A helical minibinder against an ArsR family regulator

A lone phenylalanine stood out among the leucines and alanines of a largely helical site on the target, an ArsR family transcriptional regulator from Actinomycetota. The binder was a 74-residue miniprotein. All structures and binding effects described here were predicted, and none was measured.

Target sequence: MTVLETPTAADAATCCGLATTPVTEDDATRLAGMFKALGDPVRLRMASMIASAPEVCVCEITPAFDLSSGTISHHLKTLREAGLVDCERRGTFVYYRIQPEALRALSALLSACAAGVGFLGSDPNPRPGRWPA

Starting binder sequence: SSKALIEEVRKGAINLAKNIKDLLSKSKNAKSPKVKRAISMIDSLEKEVRKSKDLAPLLRAQALIIIPFFAANQ

A model of the two together, with the target as the first chain:
């Protein structure tokens, strides 16, 4: 199993300093909305759980939080409306996954930096890796 | 309008960096070399975020901060 490499501080600073190529206004608005949805610590943790596997059942998400089902539902809706996750009902269960388009948008944003950031490589549809545990 | 978006994104990037560093500091692996390197990277990105005058580097900094979480398959 492949573990994603965290870029060094120097690699990250070089990428940001070199990567001034403009983004379109539509892409910037979409990306800003995605990042704003992750600005809540609860939603950030929910997104991390959903990213931990190809899909995650709401039945696995709900017990991890000391929140009402209505509050959890609202947070998941916010992530979904921001384009970060999608869901599928299978009988009485609902499954969530990271939306592949979100990963493609993030990878495209960093393509100008690919030389300094090894975990993105040339793969336009990067597969989920493993966060060090 | 454009300046307002840049400032909103800057604030979001600083907030995201804070929240991810907080999560990393509270993890079971907080003392590992990989987590320490990640926090150092985020600190460096925060410096770039605070001085950047352009929207694209701000968005790229946020992507660099979150990609390991979203690309990780635990």
């Amino acid at each position: 199993m492949t573990v994603l490499e965290t870029p060094t501080a120097a690699d990250a600073a070089t990428c940001c300093g070199l990567a001034t190529t403009p983004v379109t206004e539509d892409d910037a608005t979409r990306l800003a909305g995605m990042f704003k949805a992750l600005g809540d610590p609860v939603r950030l943790r929910m997104a991390s759980m959903i990213a931990s596997a190809p899909e995650v059942c709401v039945c696995e998400i709900t017990p991890a939080f000391d929140l009402s089902s209505g509050t959890i539902s609202h947070h998941l809706k916010t992530l979904r409306e921001a384009g970060l996750v999608d869901c599928e009902r299978r009988g009485t269960f609902v499954y969530y996954r990271i939306q592949p388009e979100a990963l493609r948008a993030l990878s495209a944003l960093l393509s100008a930096c690919a030389a300094g950031v090894g975990f993105l490589g040339s793969d336009p549809n990067p597969r989920p890796g493993r966060w060090p545990a | 309008s454009s300046k307002a978006l840049i400032e909103e994104v800057r604030k979001g990037a600083i907030n995201l960096a804070k929240n991810i560093k907080d999560l990393l500091s509270k993890s079971k692996n907080a003392k590992s070399p990989k987590v320490k390197r990640a926090i150092s990277m985020i600190d460096s990105l925060e410096k770039e975020v605070r001085k950047s005058k352009d929207l694209a580097p701000l968005l790229r900094a946020q992507a660099l901060i979150i990609i390991p979480f979203f690309a990780a398959n635990q």

In the starting model, the binder's third helix lay against target Phe35 and the surrounding leucines. Its first helix reached target Lys36, Leu38, Gly39 and Leu44, and its second touched the target's N-terminal stretch. Every substitution below was made in the binder, and each design was built on and compared with the running best, initially the starting sequence.

1. Ala63→Thr changed a small residue in the third helix that rested against target Leu110. The design was disfavored by the calculation. It gave no reliable binding pose, so the new contacts were unknown. Threonine adds a hydroxyl and branches close to the backbone, which may have suited neither the helix nor a close fit against leucine.

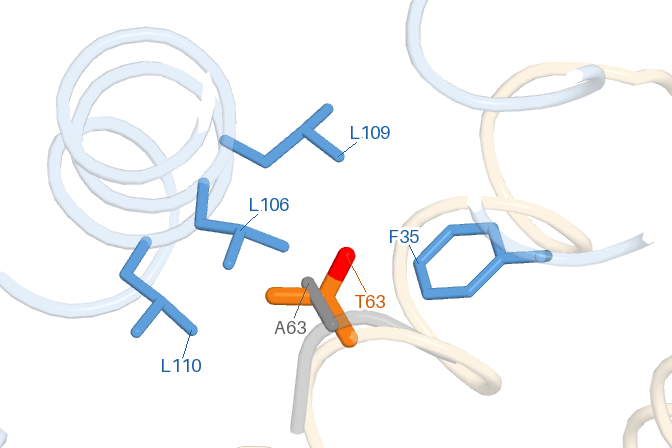
Ala63→Thr near target Phe35, Leu106, Leu109 and Leu110, with the old side chain in gray, the new one in orange and target residues in blue. Only one of the repeated predictions is pictured each time, with dashes for its possible hydrogen bonds; some don't hold up in repeat predictions, and the text doesn't count them.

2. Arg60→Ala, Ile67→Thr and Phe70→Gln were made together in the third helix. Arg60 had hydrogen-bonded to the backbone of target Ala19, Thr21 and Leu109; Ile67 had packed against target Leu106, Leu110 and Leu120; and Phe70 had grazed target Ala47 and Ala51. The combination was predicted to be strongly deleterious, and the binder could not be placed with confidence. Losing the hydrogen bonds while making two nonpolar positions polar was a plausible cause, although the share of each substitution was unknown.

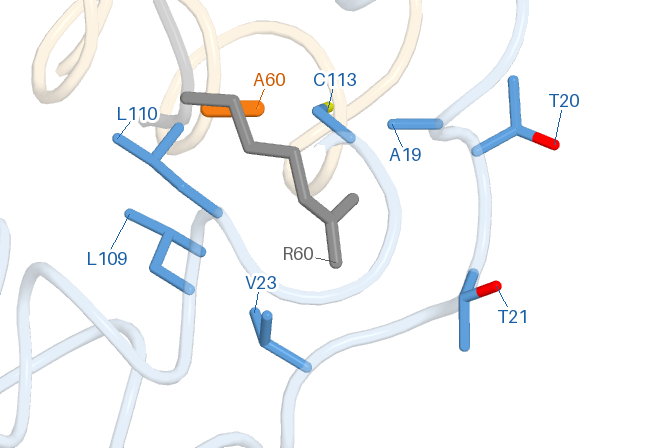
Arg60→Ala, overlaid on the earlier design's pose, with target Ala19, Thr21, Leu109 and their neighbors.

3. Arg60→Tyr altered the same arginine alone. Besides its hydrogen bonds, the old side chain had nonpolar contact with target Ala19 and Leu109. This design underperformed in silico and had no dependable pose. Arginine can donate hydrogen bonds to several backbone carbonyls from the end of a flexible chain, and a rigid ring with a single hydroxyl probably could not reproduce that arrangement.

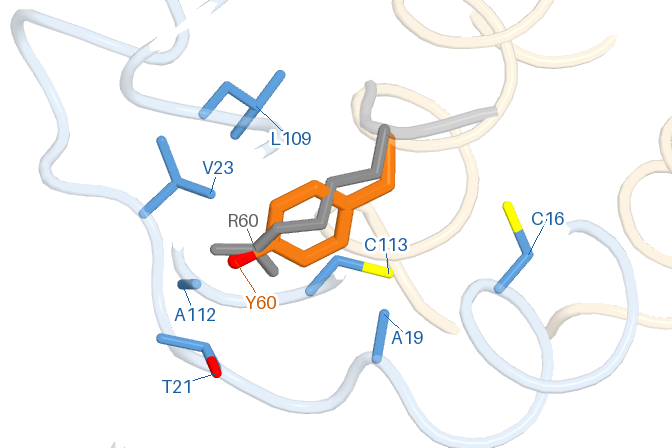
Arg60→Tyr shown with target Cys16, Ala19, Thr21, Leu109 and Cys113.

4. Ala63→Trp, Pro68→Ile and Ala71→Gln all fell in the third helix. Ala63 had lain against target Leu110, while the other two had no consistent partner on the target. The set was predicted to be very harmful, and no trustworthy complex emerged. Tryptophan may have been too large for the space, which would agree with the threonine result, but the accompanying substitutions could also have contributed.

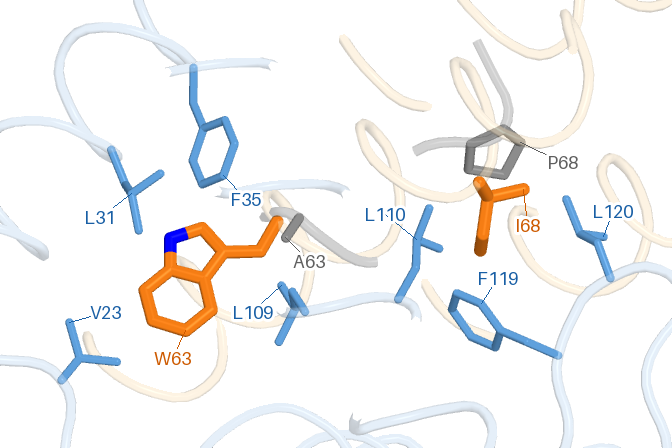
Ala63→Trp and Pro68→Ile, with target Leu31, Phe35, Leu109, Leu110 and Leu120 among the residues drawn.

5. Leu5→Lys in the first helix was combined with Arg60→Asp and Ala72→Val in the third. Of the old residues, only Arg60 had held steady contacts, with target Ala19, Thr21 and Leu109. The calculation strongly disfavored the design and left its pose uncertain. Aspartate is short and negatively charged and cannot donate hydrogen bonds to carbonyls as arginine does, making it the likeliest cause, though it was not tested alone.

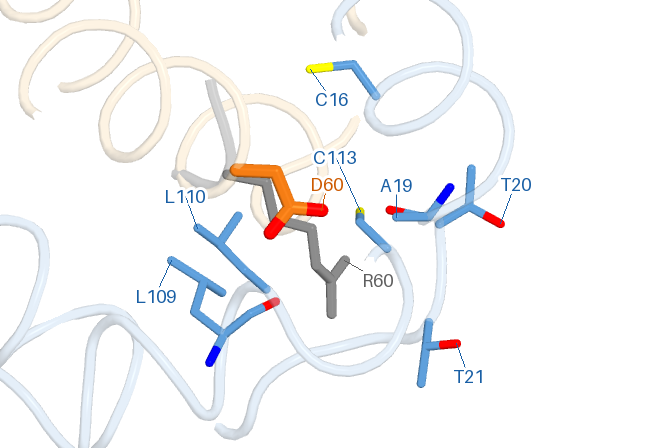
Arg60→Asp, superimposed on the earlier design's pose, near target Ala19, Thr21 and Leu109.

6. Leu55→Phe enlarged a residue early in the third helix that had only brushed target Ala28. The substitution was predicted to be harmful. The new ring did pack against target Glu25 and Ala28, so fuller contact was not enough to improve the design. The contacts offered no clear explanation for the loss.

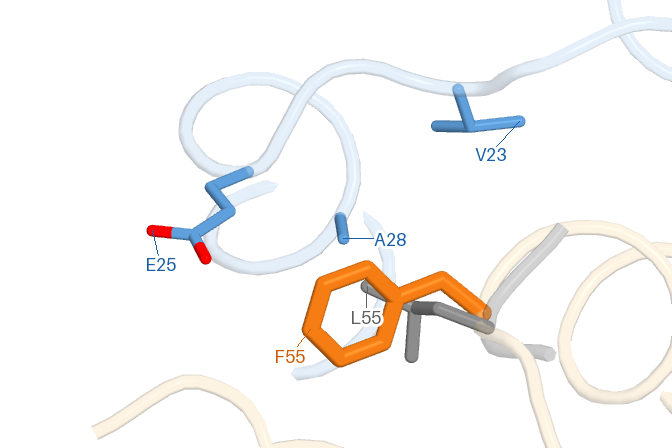
Leu55→Phe beside target Val23, Glu25 and Ala28.

7. Leu59→Lys replaced a third-helix residue that nestled among target Ala28, Leu31, Ala32 and Phe35. The design underperformed by a wide margin in silico, with no credible pose. That patch of the target was entirely nonpolar, and burying a charged amine there would probably have cost its contact with water while offering it no partner in return.

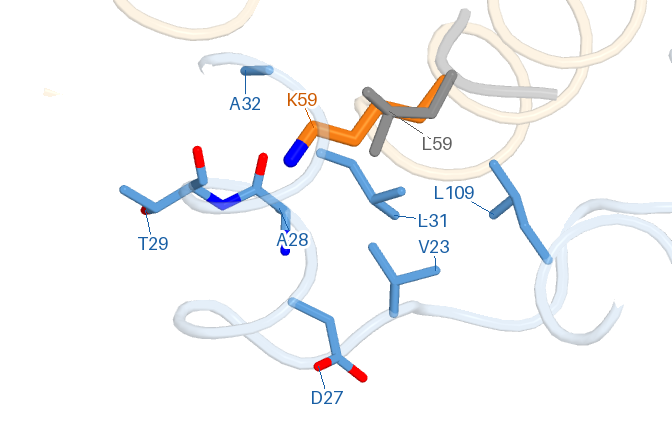
Leu59→Lys, laid over the earlier design's pose, with target Ala28, Leu31, Ala32 and nearby residues.

8. Leu45→Phe changed a second-helix residue that had leaned on target Ala12. It was disfavored by the calculation, and the model did not settle on a binding position. Nonpolar character was retained, so the ring's size or shape may have been at fault, either against the target or within the binder's own fold.

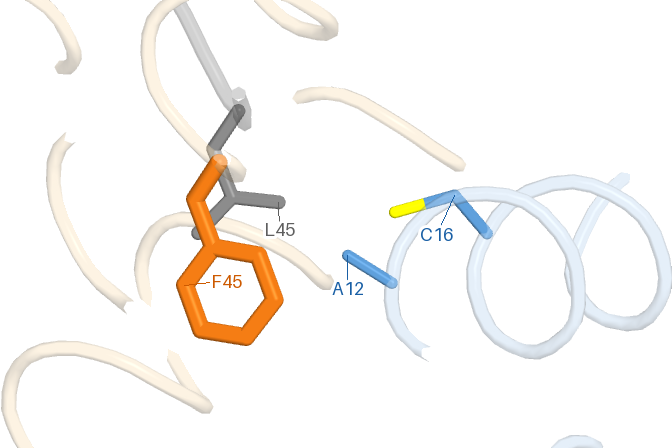
Leu45→Phe next to target Ala12 and Cys16.

9. Leu55→Phe, Leu59→Ala and Arg60→Ile were combined in the third helix. Leu55 had skimmed target Ala28, Leu59 had filled the patch beside target Phe35, and Arg60 had bonded to the backbone of target Ala19, Thr21 and Leu109. The design was predicted to be deleterious, and its placement was unreliable. Alanine would leave much of the patch unfilled, isoleucine has no side-chain hydrogen-bond donor, and Phe55 had already fared poorly alone, so any of them could have contributed.

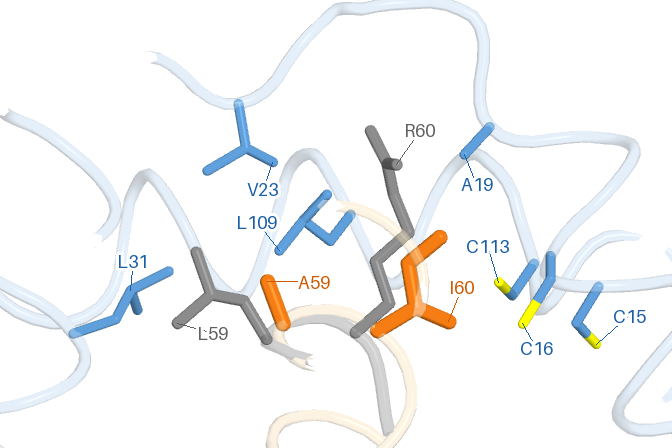
Arg60→Ile and Leu59→Ala with target Ala19, Val23, Leu31, Leu109 and their surroundings.

10. Leu45→Glu put an acid at the second-helix position that had touched target Ala12. The calculation disfavored it heavily and produced no convincing pose. A carboxylate would be a poor match for an alanine methyl group. Taken with the phenylalanine result, this suggested that the position suited a medium-sized aliphatic side chain, with charge more costly than bulk.

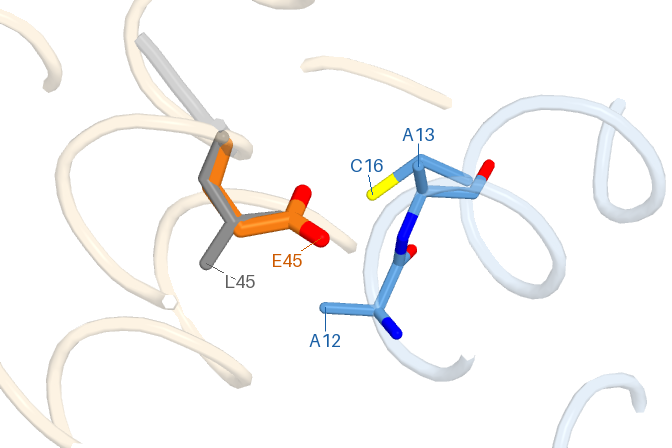
Leu45→Glu, placed on the earlier design's pose, near target Ala12, Ala13 and Cys16.

11. Asn29→Leu changed a binder loop residue that had no lasting contact with the target. It was predicted to be neutral and was not carried forward. The leucine found no steady partner either, which probably explained the indifference. Elsewhere, binder Phe70 and Gln74 met target Leu103 and binder Asn73 met target Ala51, without any clear benefit.

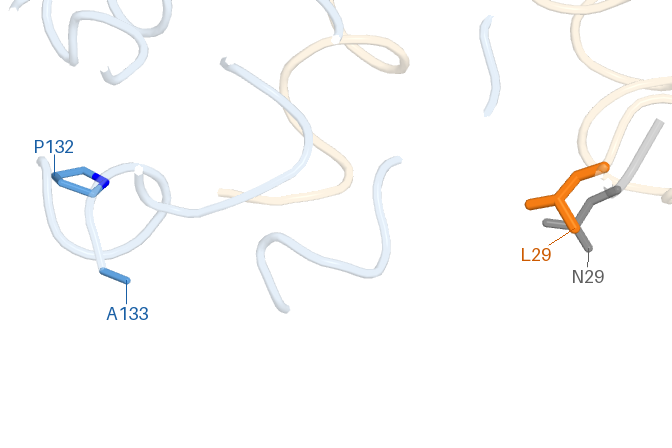
Asn29→Leu with target Pro132 and Ala133.

12. Pro57→Phe replaced a third-helix proline that lightly touched target Cys16, Ala19 and Thr20. The design outperformed the starting sequence in silico and became the running best. Phe57 packed against target Cys16 and Ala19, and binder Leu59 gained contact with target Val23. The ring probably covered these small side chains better than proline had, and restoring a backbone amide hydrogen may also have steadied the helix.

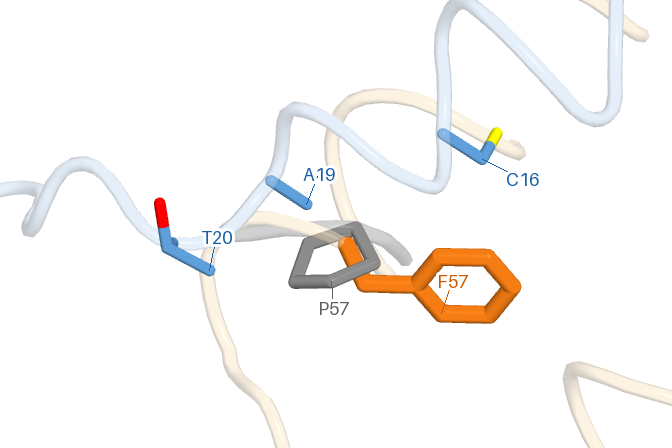
Pro57→Phe alongside target Cys16, Ala19 and Thr20.

13. Ile67→Val shortened a third-helix residue that, in the new running best, made only glancing contact with target Trp131. The substitution was predicted to be harmless but brought no gain, and Ile67 was kept. Val67 lightly touched target Leu110 and Leu120. Binder Ser44 gained contact with target Ala9, while binder Leu59 lost target Val23 and binder Phe70 lost target Ala51. Keeping a branched nonpolar side chain was apparently sufficient here.

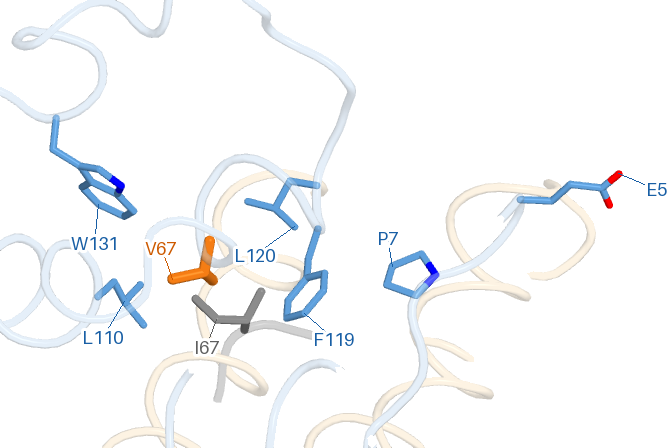
Ile67→Val with target Leu110, Phe119, Leu120 and Trp131 among the residues shown.

14. Ala72→Ile enlarged a residue near the end of the third helix that had no regular contact with the target. The design was favored by the calculation and became the running best, carrying Phe57 and Ile72. The isoleucine also stayed clear of the target. Binder Ser44 picked up target Ala9, and binder Leu59 exchanged target Val23 for Ala32. Any effect was presumably indirect, since these small shifts did not obviously account for it.

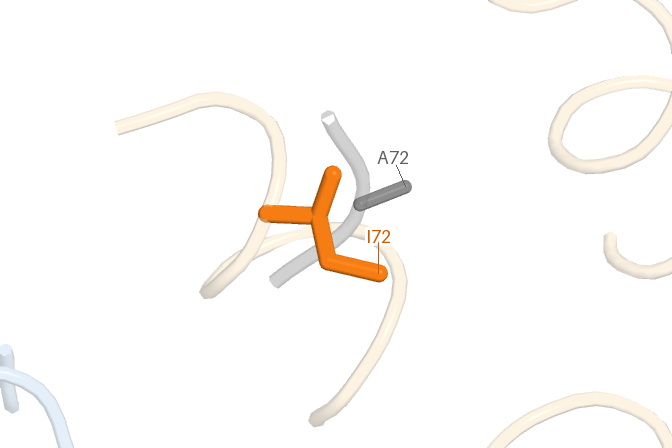
Ala72→Ile, with no target residue close enough to be drawn.

15. Ile66→Val trimmed a third-helix residue that was then in only loose contact with target Phe35, Leu38 and Leu106. The design underperformed in silico and was set aside. Val66 nevertheless packed against target Phe35 and Leu38, so the contacts did not explain the result.

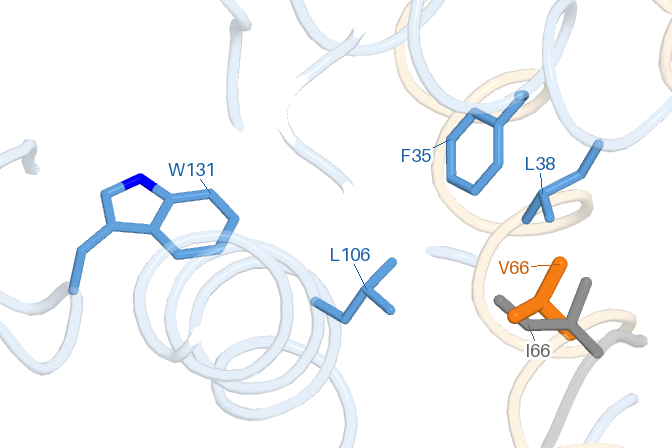
Ile66→Val facing target Phe35, Leu38 and Leu106.

16. Leu5→Phe, Leu64→His and Ile66→Val were introduced together. Leu5, in the first helix, had grazed target Ala28, Thr29 and Ala32. In the third helix, Leu64 had packed against target Cys16 and Leu110, and Ile66 had sat loosely by target Phe35, Leu38 and Leu106. The combination was predicted to be beneficial, and all three substitutions passed into the running best. Phe5 lay against target Ala28 and Ala32, His64 retained target Leu110, and Val66 packed against target Phe35 and Leu38. Binder Ile67 gained target Leu106 and binder Phe70 gained target Leu38, while binder Ser44 and Leu55 lost target Ala9 and Ala28, respectively. An aromatic ring could plausibly cover the flat alanine surface well, but no substitution could be credited alone. Since Val66 had been unfavorable by itself, the others probably either outweighed it or changed its surroundings.

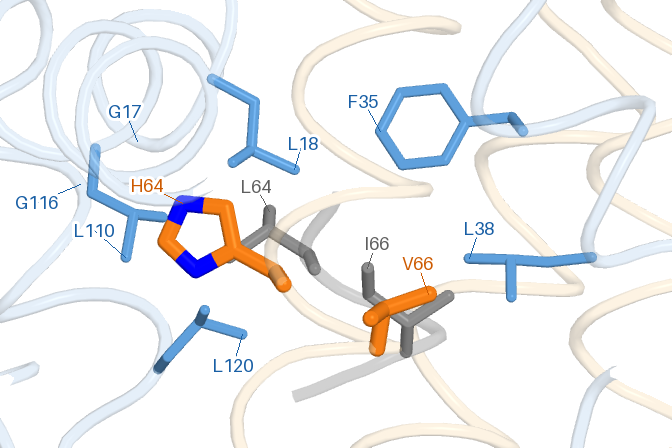
Leu64→His and Ile66→Val with target Leu18, Phe35, Leu38, Leu110 and neighboring residues.

17. Leu45→Ser in the second helix was combined with Leu55→His and Val66→Ile in the third. By this stage Leu45 had no steady target contact, Leu55 just reached target Ala28, and Val66 lay against target Phe35 and Leu38. The design was predicted to be severely harmful, and no firm pose was found. Ile66 had been compatible with earlier designs, so suspicion fell more on the two polar replacements. Leu45 may have supported the binder's own fold, which would fit all the substitutions tried there, but this design did not isolate it.

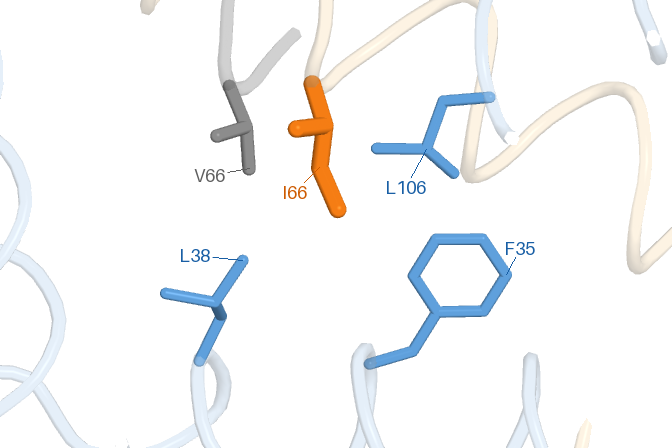
Val66→Ile near target Phe35, Leu38 and Leu106.

18. Leu23→Val shortened a first-helix residue that had packed against target Leu44 and Arg45. The substitution was disfavored by the calculation and was not kept. Val23 only just reached target Leu44. Binder Leu16 lost target Leu44 and gained Phe35, and binder Arg60 gained target Cys113. The shorter side chain probably left target Leu44 less well covered.

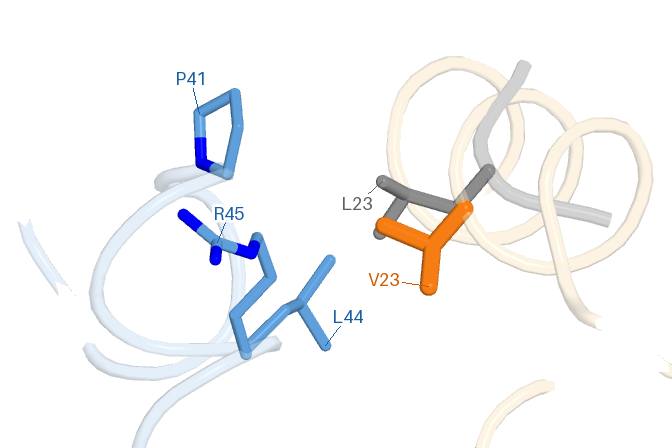
Leu23→Val beside target Pro41, Leu44 and Arg45.

The best design overall was design 16, which carried Leu5→Phe, Pro57→Phe, Leu64→His, Ile66→Val and Ala72→Ile. It far outperformed the starting binder in silico, and its interface was predicted with confidence.

Final binder sequence: SSKAFIEEVRKGAINLAKNIKDLLSKSKNAKSPKVKRAISMIDSLEKEVRKSKDLAFLLRAQAHIVIPFFAINQ

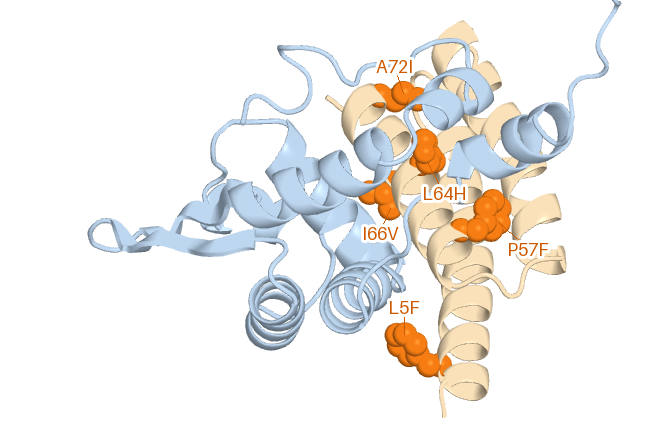
The whole final complex, with the target in pale blue, the binder in pale orange and the side chains that differ from the start as orange spheres.

The predictions favored a binder that covered the nonpolar surface around target Phe35 and Leu38. In the final model, binder Leu59, Gln62 and Val66 surrounded that phenylalanine, with Phe5 on target Ala28 and Ala32. Binder Ala63, His64 and Ile67 covered the patch formed by target Leu106, Leu109 and Leu110. Binder Leu16, Asn19, Ile20, Leu23 and Phe69 gathered around target Leu44, and binder Phe70 extended the interface to target Ala47, Ser48 and Ala51. Hydrogen bonds ran from binder Arg60 to the backbone of target Thr21 and Leu109, from binder Asn15 to the backbone of target Gly39, and from binder Asn73 to target Ser48, although the last two were never varied.

On the binder, the calculations favored arginine at position 60, a small residue at 63, and leucine at 23, 45 and 59. Position 67 accepted isoleucine or valine, while the choice between them at 66 remained dependent on context. Phe57 and Ile72 were each predicted to help, although neither was among the final model's steady contacts, and Phe5 and His64 were supported only as part of a combination. The predictions argued against charge at 45 or 59, added bulk at 45, 55 or 63, a shorter side chain at 23, and giving up the backbone hydrogen bonds of Arg60.